The target is a lipocalin-like domain-containing protein from Pontibacter.

Target sequence: MKKHTLLYFLFLTLCCAAFTSCGDDDDDDVSPNVSLLTNGEWTGSAIYYMGQNVTDDILAEDGFDFSKYTSNFERDGTYIDHYDDAPVVDGTWEYANNERVILFDEGTRGEHQVVISLLNENELHYVQDGLEYRFERN

Starting binder sequence: NEELVELFEAFVHERFGPELEEIEAEDGELSPRFKRTFAKLHRRYRARVEGATNIDEFRLLLARFEASAHIAIRREEYQARQ

Folding the sequences together gives this model.
């Protein structure tokens, strides 16, 4: 059930509490954070857990190279991720919680959220289940 | 370390068990390739957790397992919807 997924999300969100205090955008007519998220392809650069970079461990032990992972968000509310140039997931996205959260695949079994910890012209960092996924813009 | 193995098994059961059952109920049988992949990840990390000697090592192994499992599950969901 999606309820169990939400329970695990809440259980693992302790590190996300610090980011919910970050306020930034109060423009009435424009959403710069939509432009930032949707303005090109994001390529995986690193995965962190509690300040430790686990990217190389995952590559060495499991053969997953996060630098081959890409994510593209579109203004129409769709997204698609690829790994090694093959699609691995697609669906819908929308902002929540004053654009501090991305809600993926609302209303489906795949519904989940991430908390944005950094978004600027060059980098996107978000946290899911205690793991921080860091992307750089192509 | 059998205490950490018990925590790992509880985590896997609670975090992924219901999600995988839900996928199967809604989209049909999980592919044989996915079943093999997830079972191998599970066995591999169970063995690594059994060899772990402290809580920091355990937490890191849990994080690695979860990242790898997320990718495998999302790929299976995408293929099921195609």
């Amino acid at each position: 059930m999606k309820k169990h997924t939400l329970l695990y999300f809440l259980f693992l969100t302790l590190c996300c509490a610090a980011f919910t205090s970050c306020g930034d955008d109060d423009d009435d007519d424009v959403s710069p954070n939509v432009s930032l998220l949707t303005n090109g392809e994001w390529t995986g650069s690193a995965i962190y857990y509690m300040g430790q970079n686990v990217t190389d461990d995952i590559l060495a032990e499991d053969g997953f190279d996060f630098s081959k992972y890409t994510s593209n968000f579109e203004r129409d509310g769709t997204y698609i991720d690829h790994y090694d140039d093959a699609p691995v997931v697609d669906g819908t996205w929308e902002y929540a919680n004053n654009e501090r959260v991305i809600l993926f695949d609302e209303g489906t079994r795949g519904e989940h959220q991430v908390v944005i910890s950094l978004l600027n012209e060059n980098e996107l960092h978000y946290v899911q289940d205690g793991l921080e996924y860091r992307f750089e813009r192509n | 370390n059998e205490e950490l193995v018990e925590l790992f098994e509880a985590f896997v059961h609670e975090r992924f068990g219901p999600e995988l059952e839900e996928i199967e109920a809604e989209d049909g049988e999980l592919s044989p390739r996915f079943k093999r992949t997830f079972a191998k990840l599970h066995r591999r990390y169970r063995a690594r957790v059994e060899g772990a000697t402290n809580i920091d090592e355990f937490r890191l192994l849990l994080a690695r397992f979860e990242a790898s499992a997320h990718i495998a599950i999302r790929r299976e969901e995408y293929q099921a919807r195609q």

All structures and changes in binding described here are computed predictions, and none has been measured in an experiment.

## E22Y

What happens when E22, in the binder's first helix, becomes tyrosine? E22Y is predicted to be deleterious. In the starting design, which serves as the parent, the glutamate rests against the target's R109, whereas the variant cannot be placed reliably on the target. Trading a negative side chain for a bulky, uncharged ring may suit the arginine poorly, but there are no dependable new contacts to confirm this. The parent is kept.

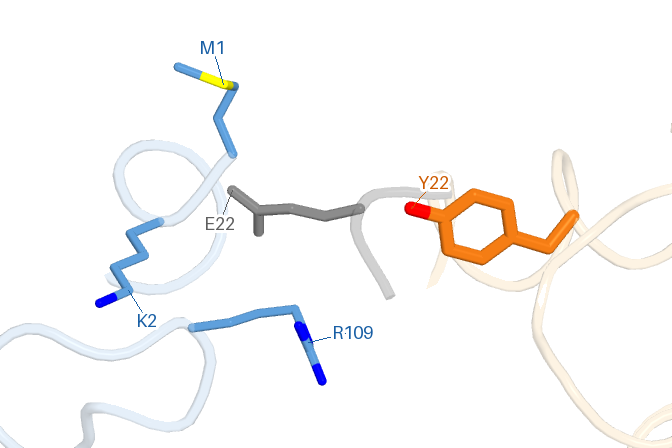
E22Y near the target's R109, M1 and K2, with the variant overlaid on the parent's pose, the old side chain gray, the new one orange and target residues blue. Throughout, dashed lines are the polar contacts of just the one model drawn; the discussion ignores those that don't recur across predictions.

## E22D

How does aspartate fare at the same position? E22D is predicted to be strongly beneficial. The shorter side chain only grazes the target's R109, and the binder shifts. Its I23 leaves that arginine, and E26 and D27 give up their salt bridges to it. In their place, the binder's E29 pairs with R109 while L30 and I73 settle against it. The gain probably comes from this rearrangement, which offers the arginine both an opposite charge and nonpolar cover. The variant becomes the parent.

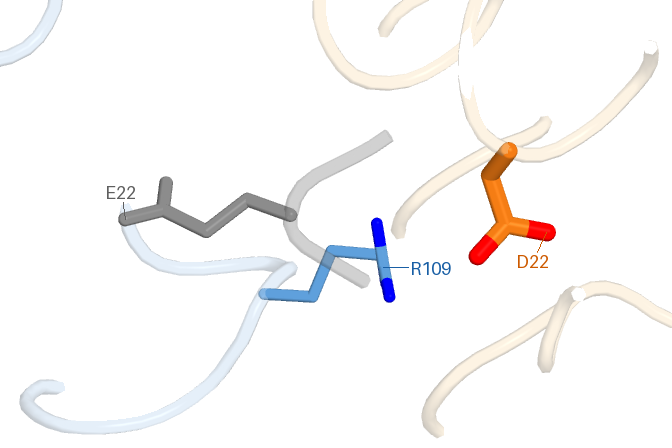
E22D beside the target's R109, with the earlier binder overlaid on the new pose.

## A63T

What does threonine do in place of A63, in the binder's third helix? On this parent, A63T is predicted to be strongly deleterious. The alanine lies against the target's Y49. The threonine meets Y49, M50 and Q52, but with the binder in a different pose. Its branched side chain may be hard to accommodate in this particular parent, though the contacts do not show why. The replacement is dropped.

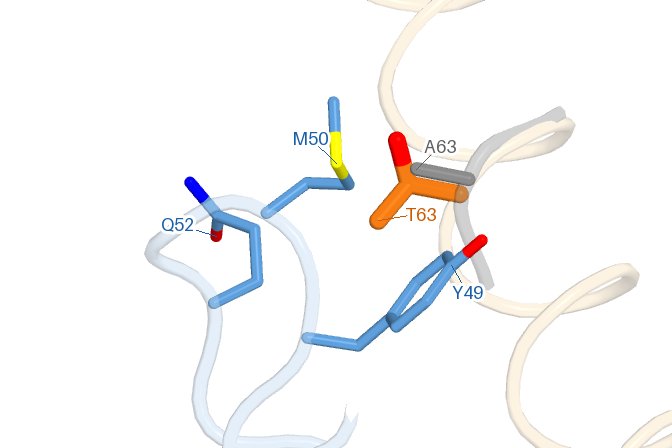
A63T with the target's Y49, M50 and Q52, the parent overlaid on the variant's pose.

## R75M

What follows from putting methionine at R75 in the third helix? The prediction for R75M is strongly deleterious. The arginine leans on V88, in a target strand, and hydrogen bonds to its backbone. Methionine is also long, but its side chain cannot donate that bond. The binder docks differently, leaving M75 in faint contact with the target's D62 and F64, which suggests that the arginine helps hold the helix along the strand. R75 stays.

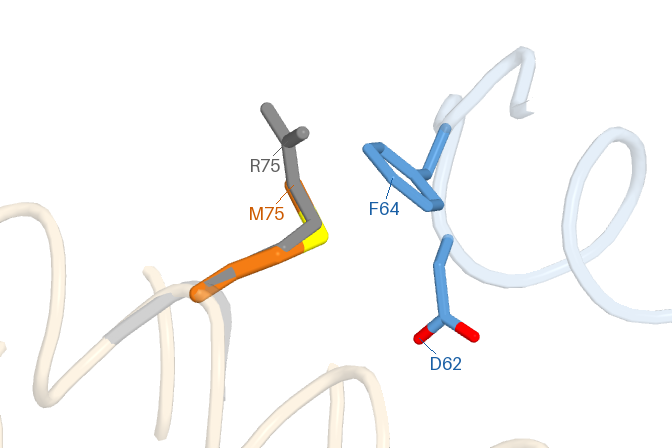
R75M with the target's D62 and F64, the parent overlaid on the variant's pose.

## A80L

How does the binder respond to leucine at A80, near the end of its third helix? A80L is predicted to be strongly deleterious. The alanine has no persistent contact with the target, and the variant has no trustworthy docked position, so the contacts do not explain the result. A position without a partner is not necessarily free to take a larger side chain. The parent keeps its alanine.

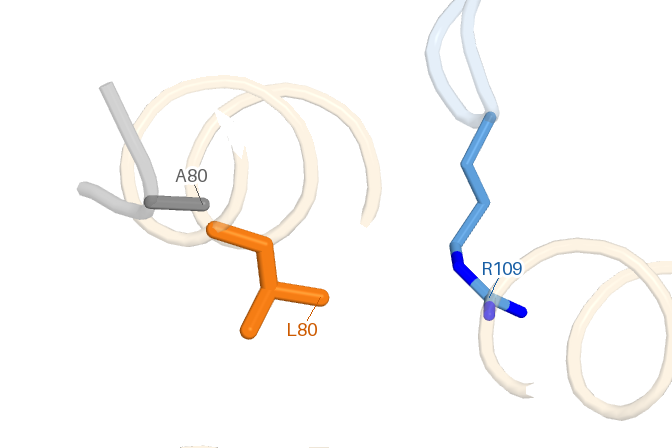
A80L near the target's R109, the variant overlaid on the parent's pose.

## L60Y

What is the effect of tyrosine at L60 in the third helix? A strongly beneficial effect is predicted for L60Y. Like the leucine, the tyrosine sits against Y49 and V54 in the target's loops. Elsewhere, the binder's R75 gains contact with the target's V89, and its R64 no longer packs against the target's E61. Since the partners at position 60 are the same, a plausible reading is that the broad aromatic ring covers them better. The new parent carries both E22D and L60Y.

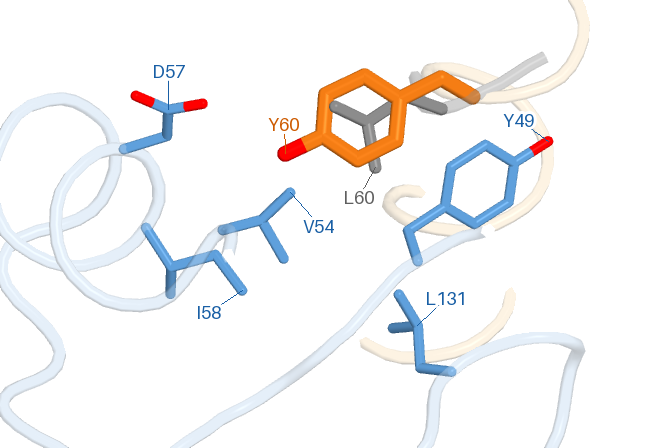
L60Y among the target's Y49, V54, D57, I58 and L131.

## E77R

What if arginine reverses the charge of E77 in the third helix? E77R is predicted to be strongly deleterious. The glutamate lies along the target's R109 and forms a salt bridge with it. The new arginine still touches R109 and hydrogen bonds to its backbone, but brings like charges together. The binder's E29, L30 and I73 all lose their hold on R109, so repulsion probably unsettles the whole cluster. E77 is retained.

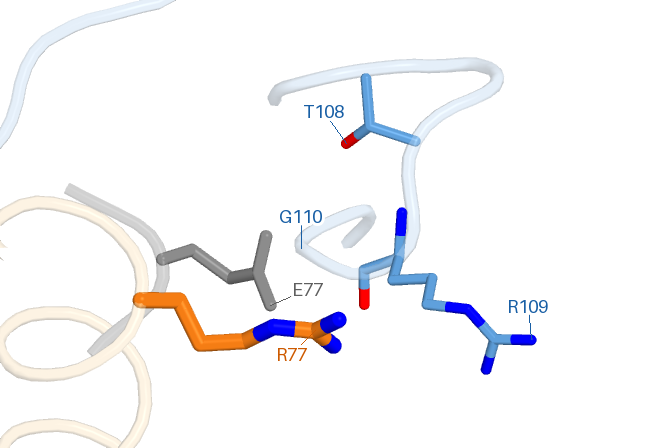
E77R beside the target's T108, R109 and G110.

## S68F

What comes of exchanging S68, midway along the third helix, for phenylalanine? S68F is predicted to be neutral. The serine just brushes the target's D62, while the ring reaches I58, D62 and F64, and the binder's Y60 gains a hydrogen bond to the target's D57. However, the binder's R44 loses its salt bridge to D62, and its R64 comes away from I58. The gains and losses may cancel, and the parent is unchanged.

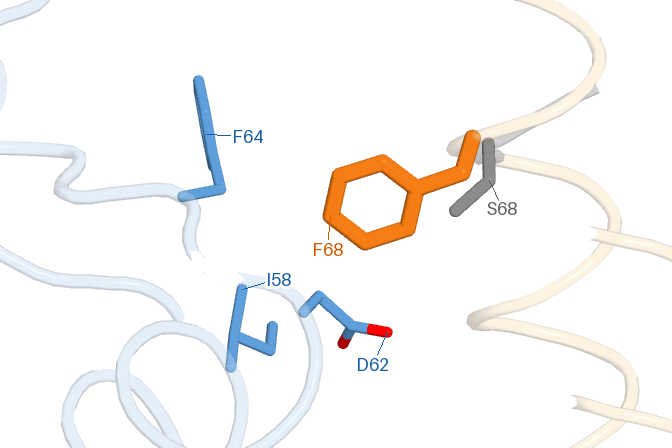
S68F with the target's I58, D62 and F64.

## I71Q

How does a polar glutamine compare with I71 in the third helix? I71Q comes out neutral in the prediction. The isoleucine has no consistent partner in the parent, whereas the glutamine hydrogen bonds to the target's Y69. The binder's R64 switches its salt bridge from the target's E61 to D57, its R48 pairs with E61, and its Y60 hydrogen bonds to D57. Such polar contacts may add little because they replace bonds to water. The variant is set aside.

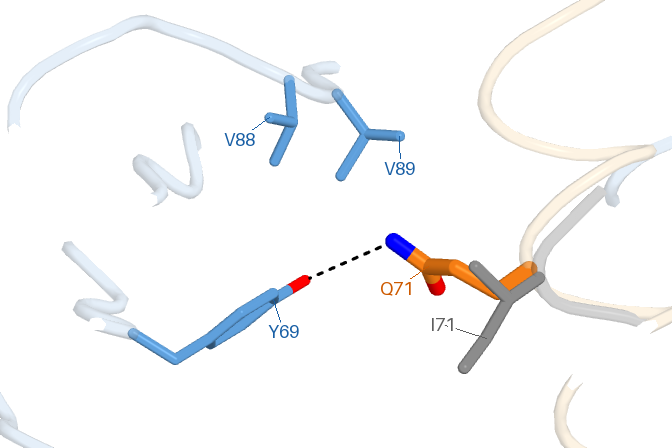
I71Q with the target's Y69, V88 and V89.

## A63T alongside Y60

What does A63T do now that the parent carries Y60? This time the replacement is predicted to be neutral. The threonine keeps the alanine's contact with the target's Y49 and adds G130 and L131. On the binder, R48 takes over from R64 in pairing with the target's E61, H70 replaces E66 in packing against the target's D129, and Y60 hydrogen bonds to the target's D57.

Only L60Y separates this parent from the one in which A63T is predicted to be so costly, so tolerance at position 63 appears to depend on its neighbour one helical turn away. With nothing gained, A63 stays.

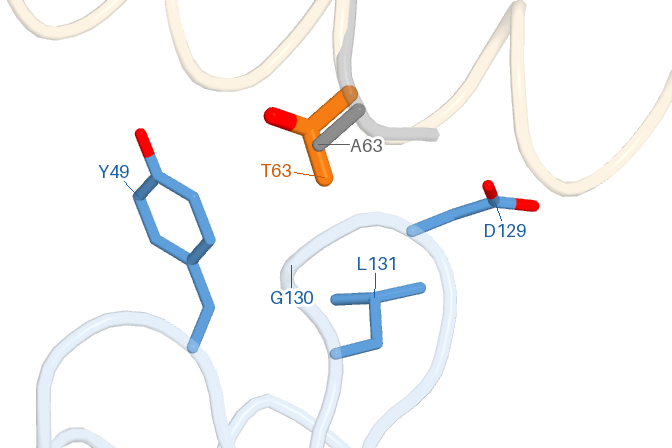
A63T with the target's Y49, D129, G130 and L131.

## R64D

What happens when R64 in the third helix becomes aspartate? R64D is predicted to be strongly deleterious. The arginine rests on the target's I58 and forms salt bridges with E61 and D62, all in a target helix. No reliable pose emerges for the variant. Aspartate would put a short, negative side chain opposite this acidic patch, probably turning attraction into repulsion. The parent keeps R64.

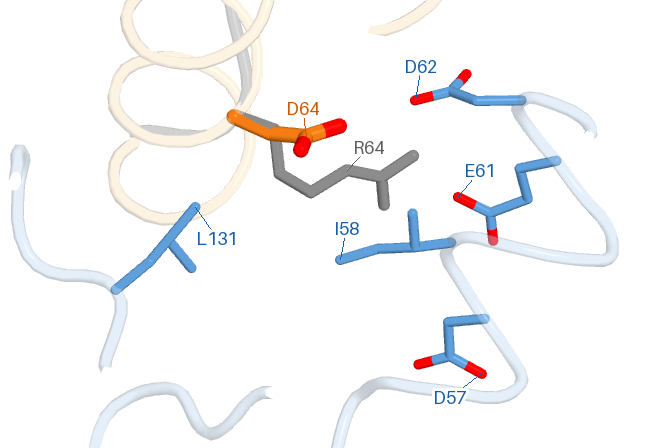
R64D near the target's D57, I58, E61, D62 and L131, the variant overlaid on the parent's pose.

## Y78L

How does leucine perform in place of Y78, late in the third helix? The predicted effect of Y78L is strongly deleterious. The tyrosine lies across the target's strand residues V88, V89 and D90, which the leucine hardly reaches. The binder's R75 also loses contact with V89, although its R74 gains a hydrogen bond to the target's Y79. Leucine seems to lack the reach and flat surface needed to cover this strand, and it is not adopted.

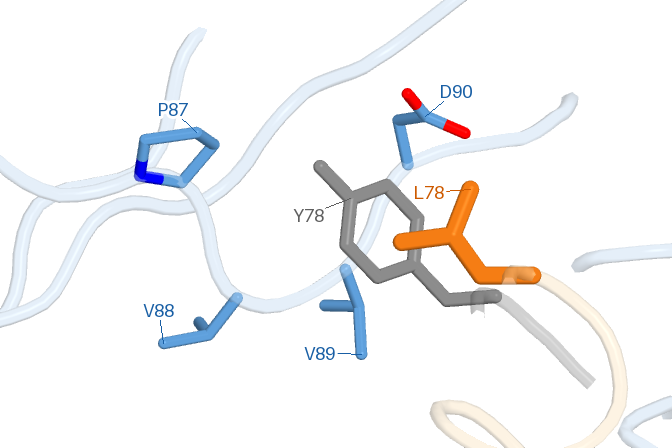
Y78L beside the target's P87, V88, V89 and D90.

## R44L

What changes when leucine replaces R44 in the binder's second helix? R44L is predicted to be neutral. The arginine's salt bridge to the target's D62 disappears, and the leucine finds no lasting partner. That bridge may be dispensable because the binder's Y45, R48 and R64 also engage D62 in the parent. The replacement is not carried forward.

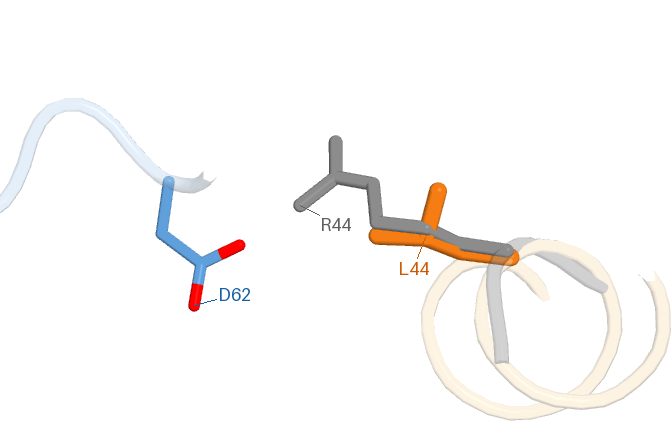
R44L near the target's D62.

## R59N

What does asparagine do at R59, early in the third helix? The prediction for R59N is neutral. Arginine and asparagine alike only skim the target's Y49, so shortening the side chain and removing its charge seems to leave the interface much as it is. The parent stands.

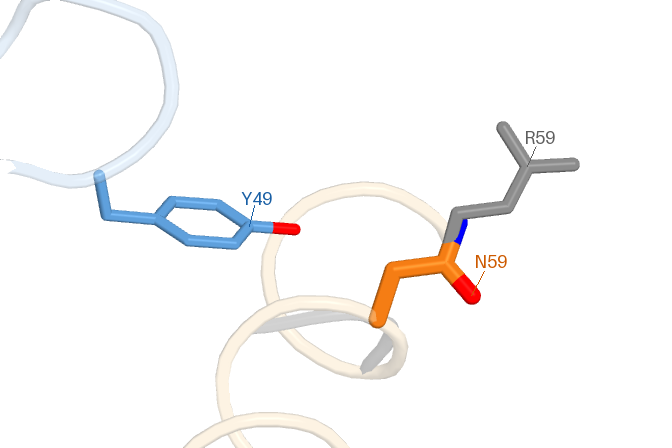
R59N near the target's Y49.

## R59S

And what about the still smaller serine at that position? R59S is also predicted to be neutral. Serine has the same glancing contact with the target's Y49 as arginine. Together with R59N, this suggests that the side chain at position 59 contributes little, and the parent again stays as it is.

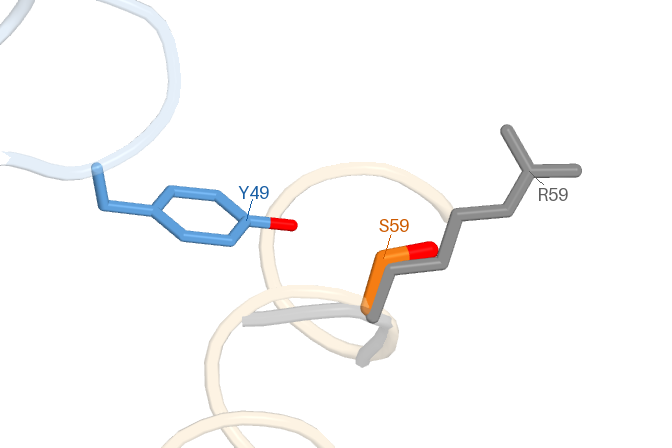
R59S near the target's Y49.

## H70K

How does lysine compare with H70 in the third helix? H70K is predicted to be neutral. The histidine's hydrogen bond to the target's D129 becomes a salt bridge. Meanwhile, the binder's R48 replaces R64 as the partner of the target's E61, and its Y60 hydrogen bonds to the target's D57. The added charge attraction may be offset by the cost of stripping water from a flexible lysine and holding it still. H70 remains.

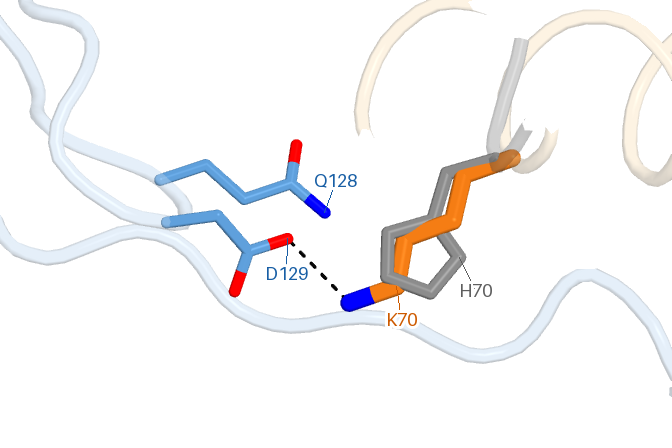
H70K with the target's Q128 and D129.

## Y78F

What is the result of turning the binder's Y78 into phenylalanine? A neutral effect is predicted for Y78F. The ring keeps the tyrosine's contacts with the target's V88, V89 and D90 and also meets P87. Set beside Y78L, this suggests that the aromatic ring does the work and the hydroxyl is optional. The parent retains tyrosine.

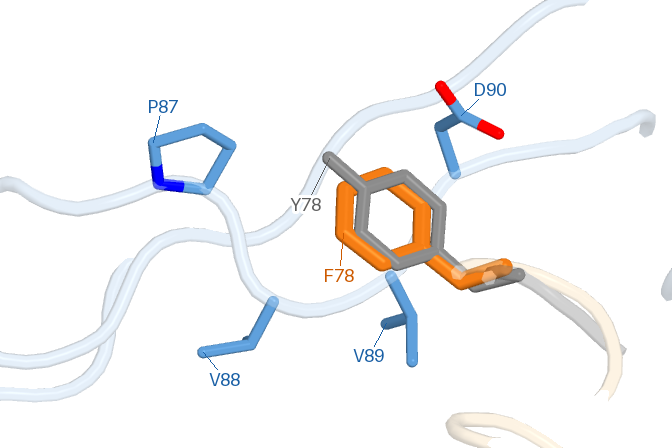
Y78F beside the target's P87, V88, V89 and D90.

## A67P

What happens with proline at A67, within the third helix? A67P is predicted to be strongly deleterious. The alanine lightly touches the target's D129, L131 and Y133, and the proline is just as loosely in touch with F64 and Y133. The binder shifts, so that its S68 hydrogen bonds to the target's D62 and its I71 meets F64. Its E29, L30 and I73 are arranged around the target's R109 in the parent, and of these E29 and L30 now let go, while R44 parts from D62. Proline lacks the backbone hydrogen that a helix relies on, so a distorted helix is a likely cause. The variant is discarded.

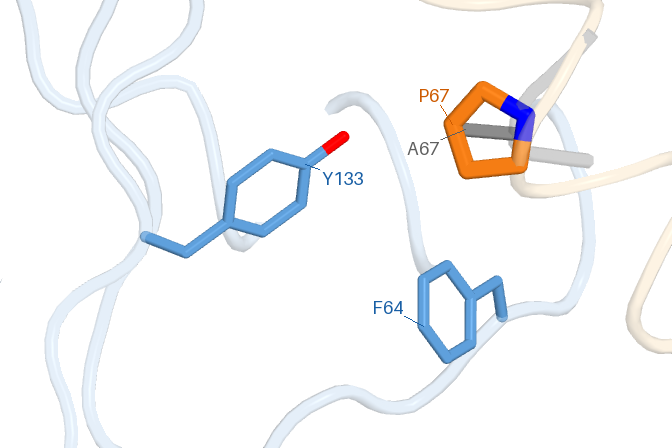
A67P with the target's F64 and Y133, the parent overlaid on the variant's pose.

## What the target wants from a binder

The best design carries E22D and L60Y. It is predicted to bind far better than the starting design, with a confidently modelled interface.

Final binder sequence: NEELVELFEAFVHERFGPELEDIEAEDGELSPRFKRTFAKLHRRYRARVEGATNIDEFRYLLARFEASAHIAIRREEYQARQ

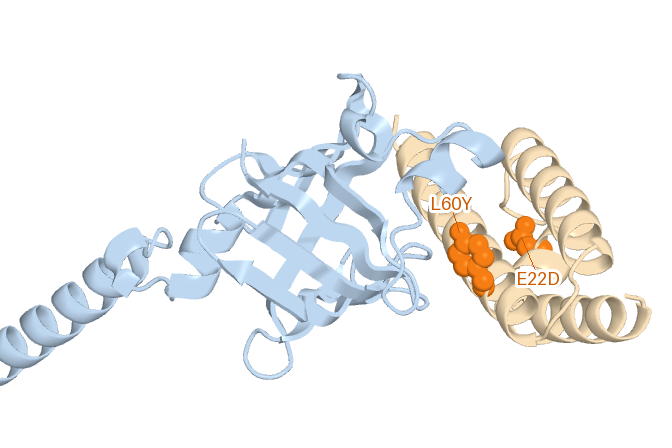
The final complex, with the target pale blue, the binder pale orange and the side chains that differ from the start as orange spheres.

The predictions favor a binder that surrounds the target's R109 with acidic and nonpolar side chains: a short aspartate at 22, glutamates at 29 and 77, and L30 and I73 alongside. Opposite the target's acidic E61 and D62 they favor positive charge, with arginine at 64 accompanied by Y45 and R48.

Aromatic rings are preferred toward both ends of the binder's third helix. Tyrosine at 60 covers the target's Y49 and V54, and either tyrosine or phenylalanine at 78 covers the strand from V88 to D90, where the binder's R75 supplies a hydrogen bond to the backbone.

Binder positions 44, 59, 68, 70 and 71 tolerate the replacements tried, and new contacts there bring no predicted gain. Alanine is the safer choice at 63, where the effect of threonine depends on position 60. The predictions argue against reversing the charge at 64 or 77, and against tyrosine at 22, proline at 67, methionine at 75, and leucine at 78 or 80.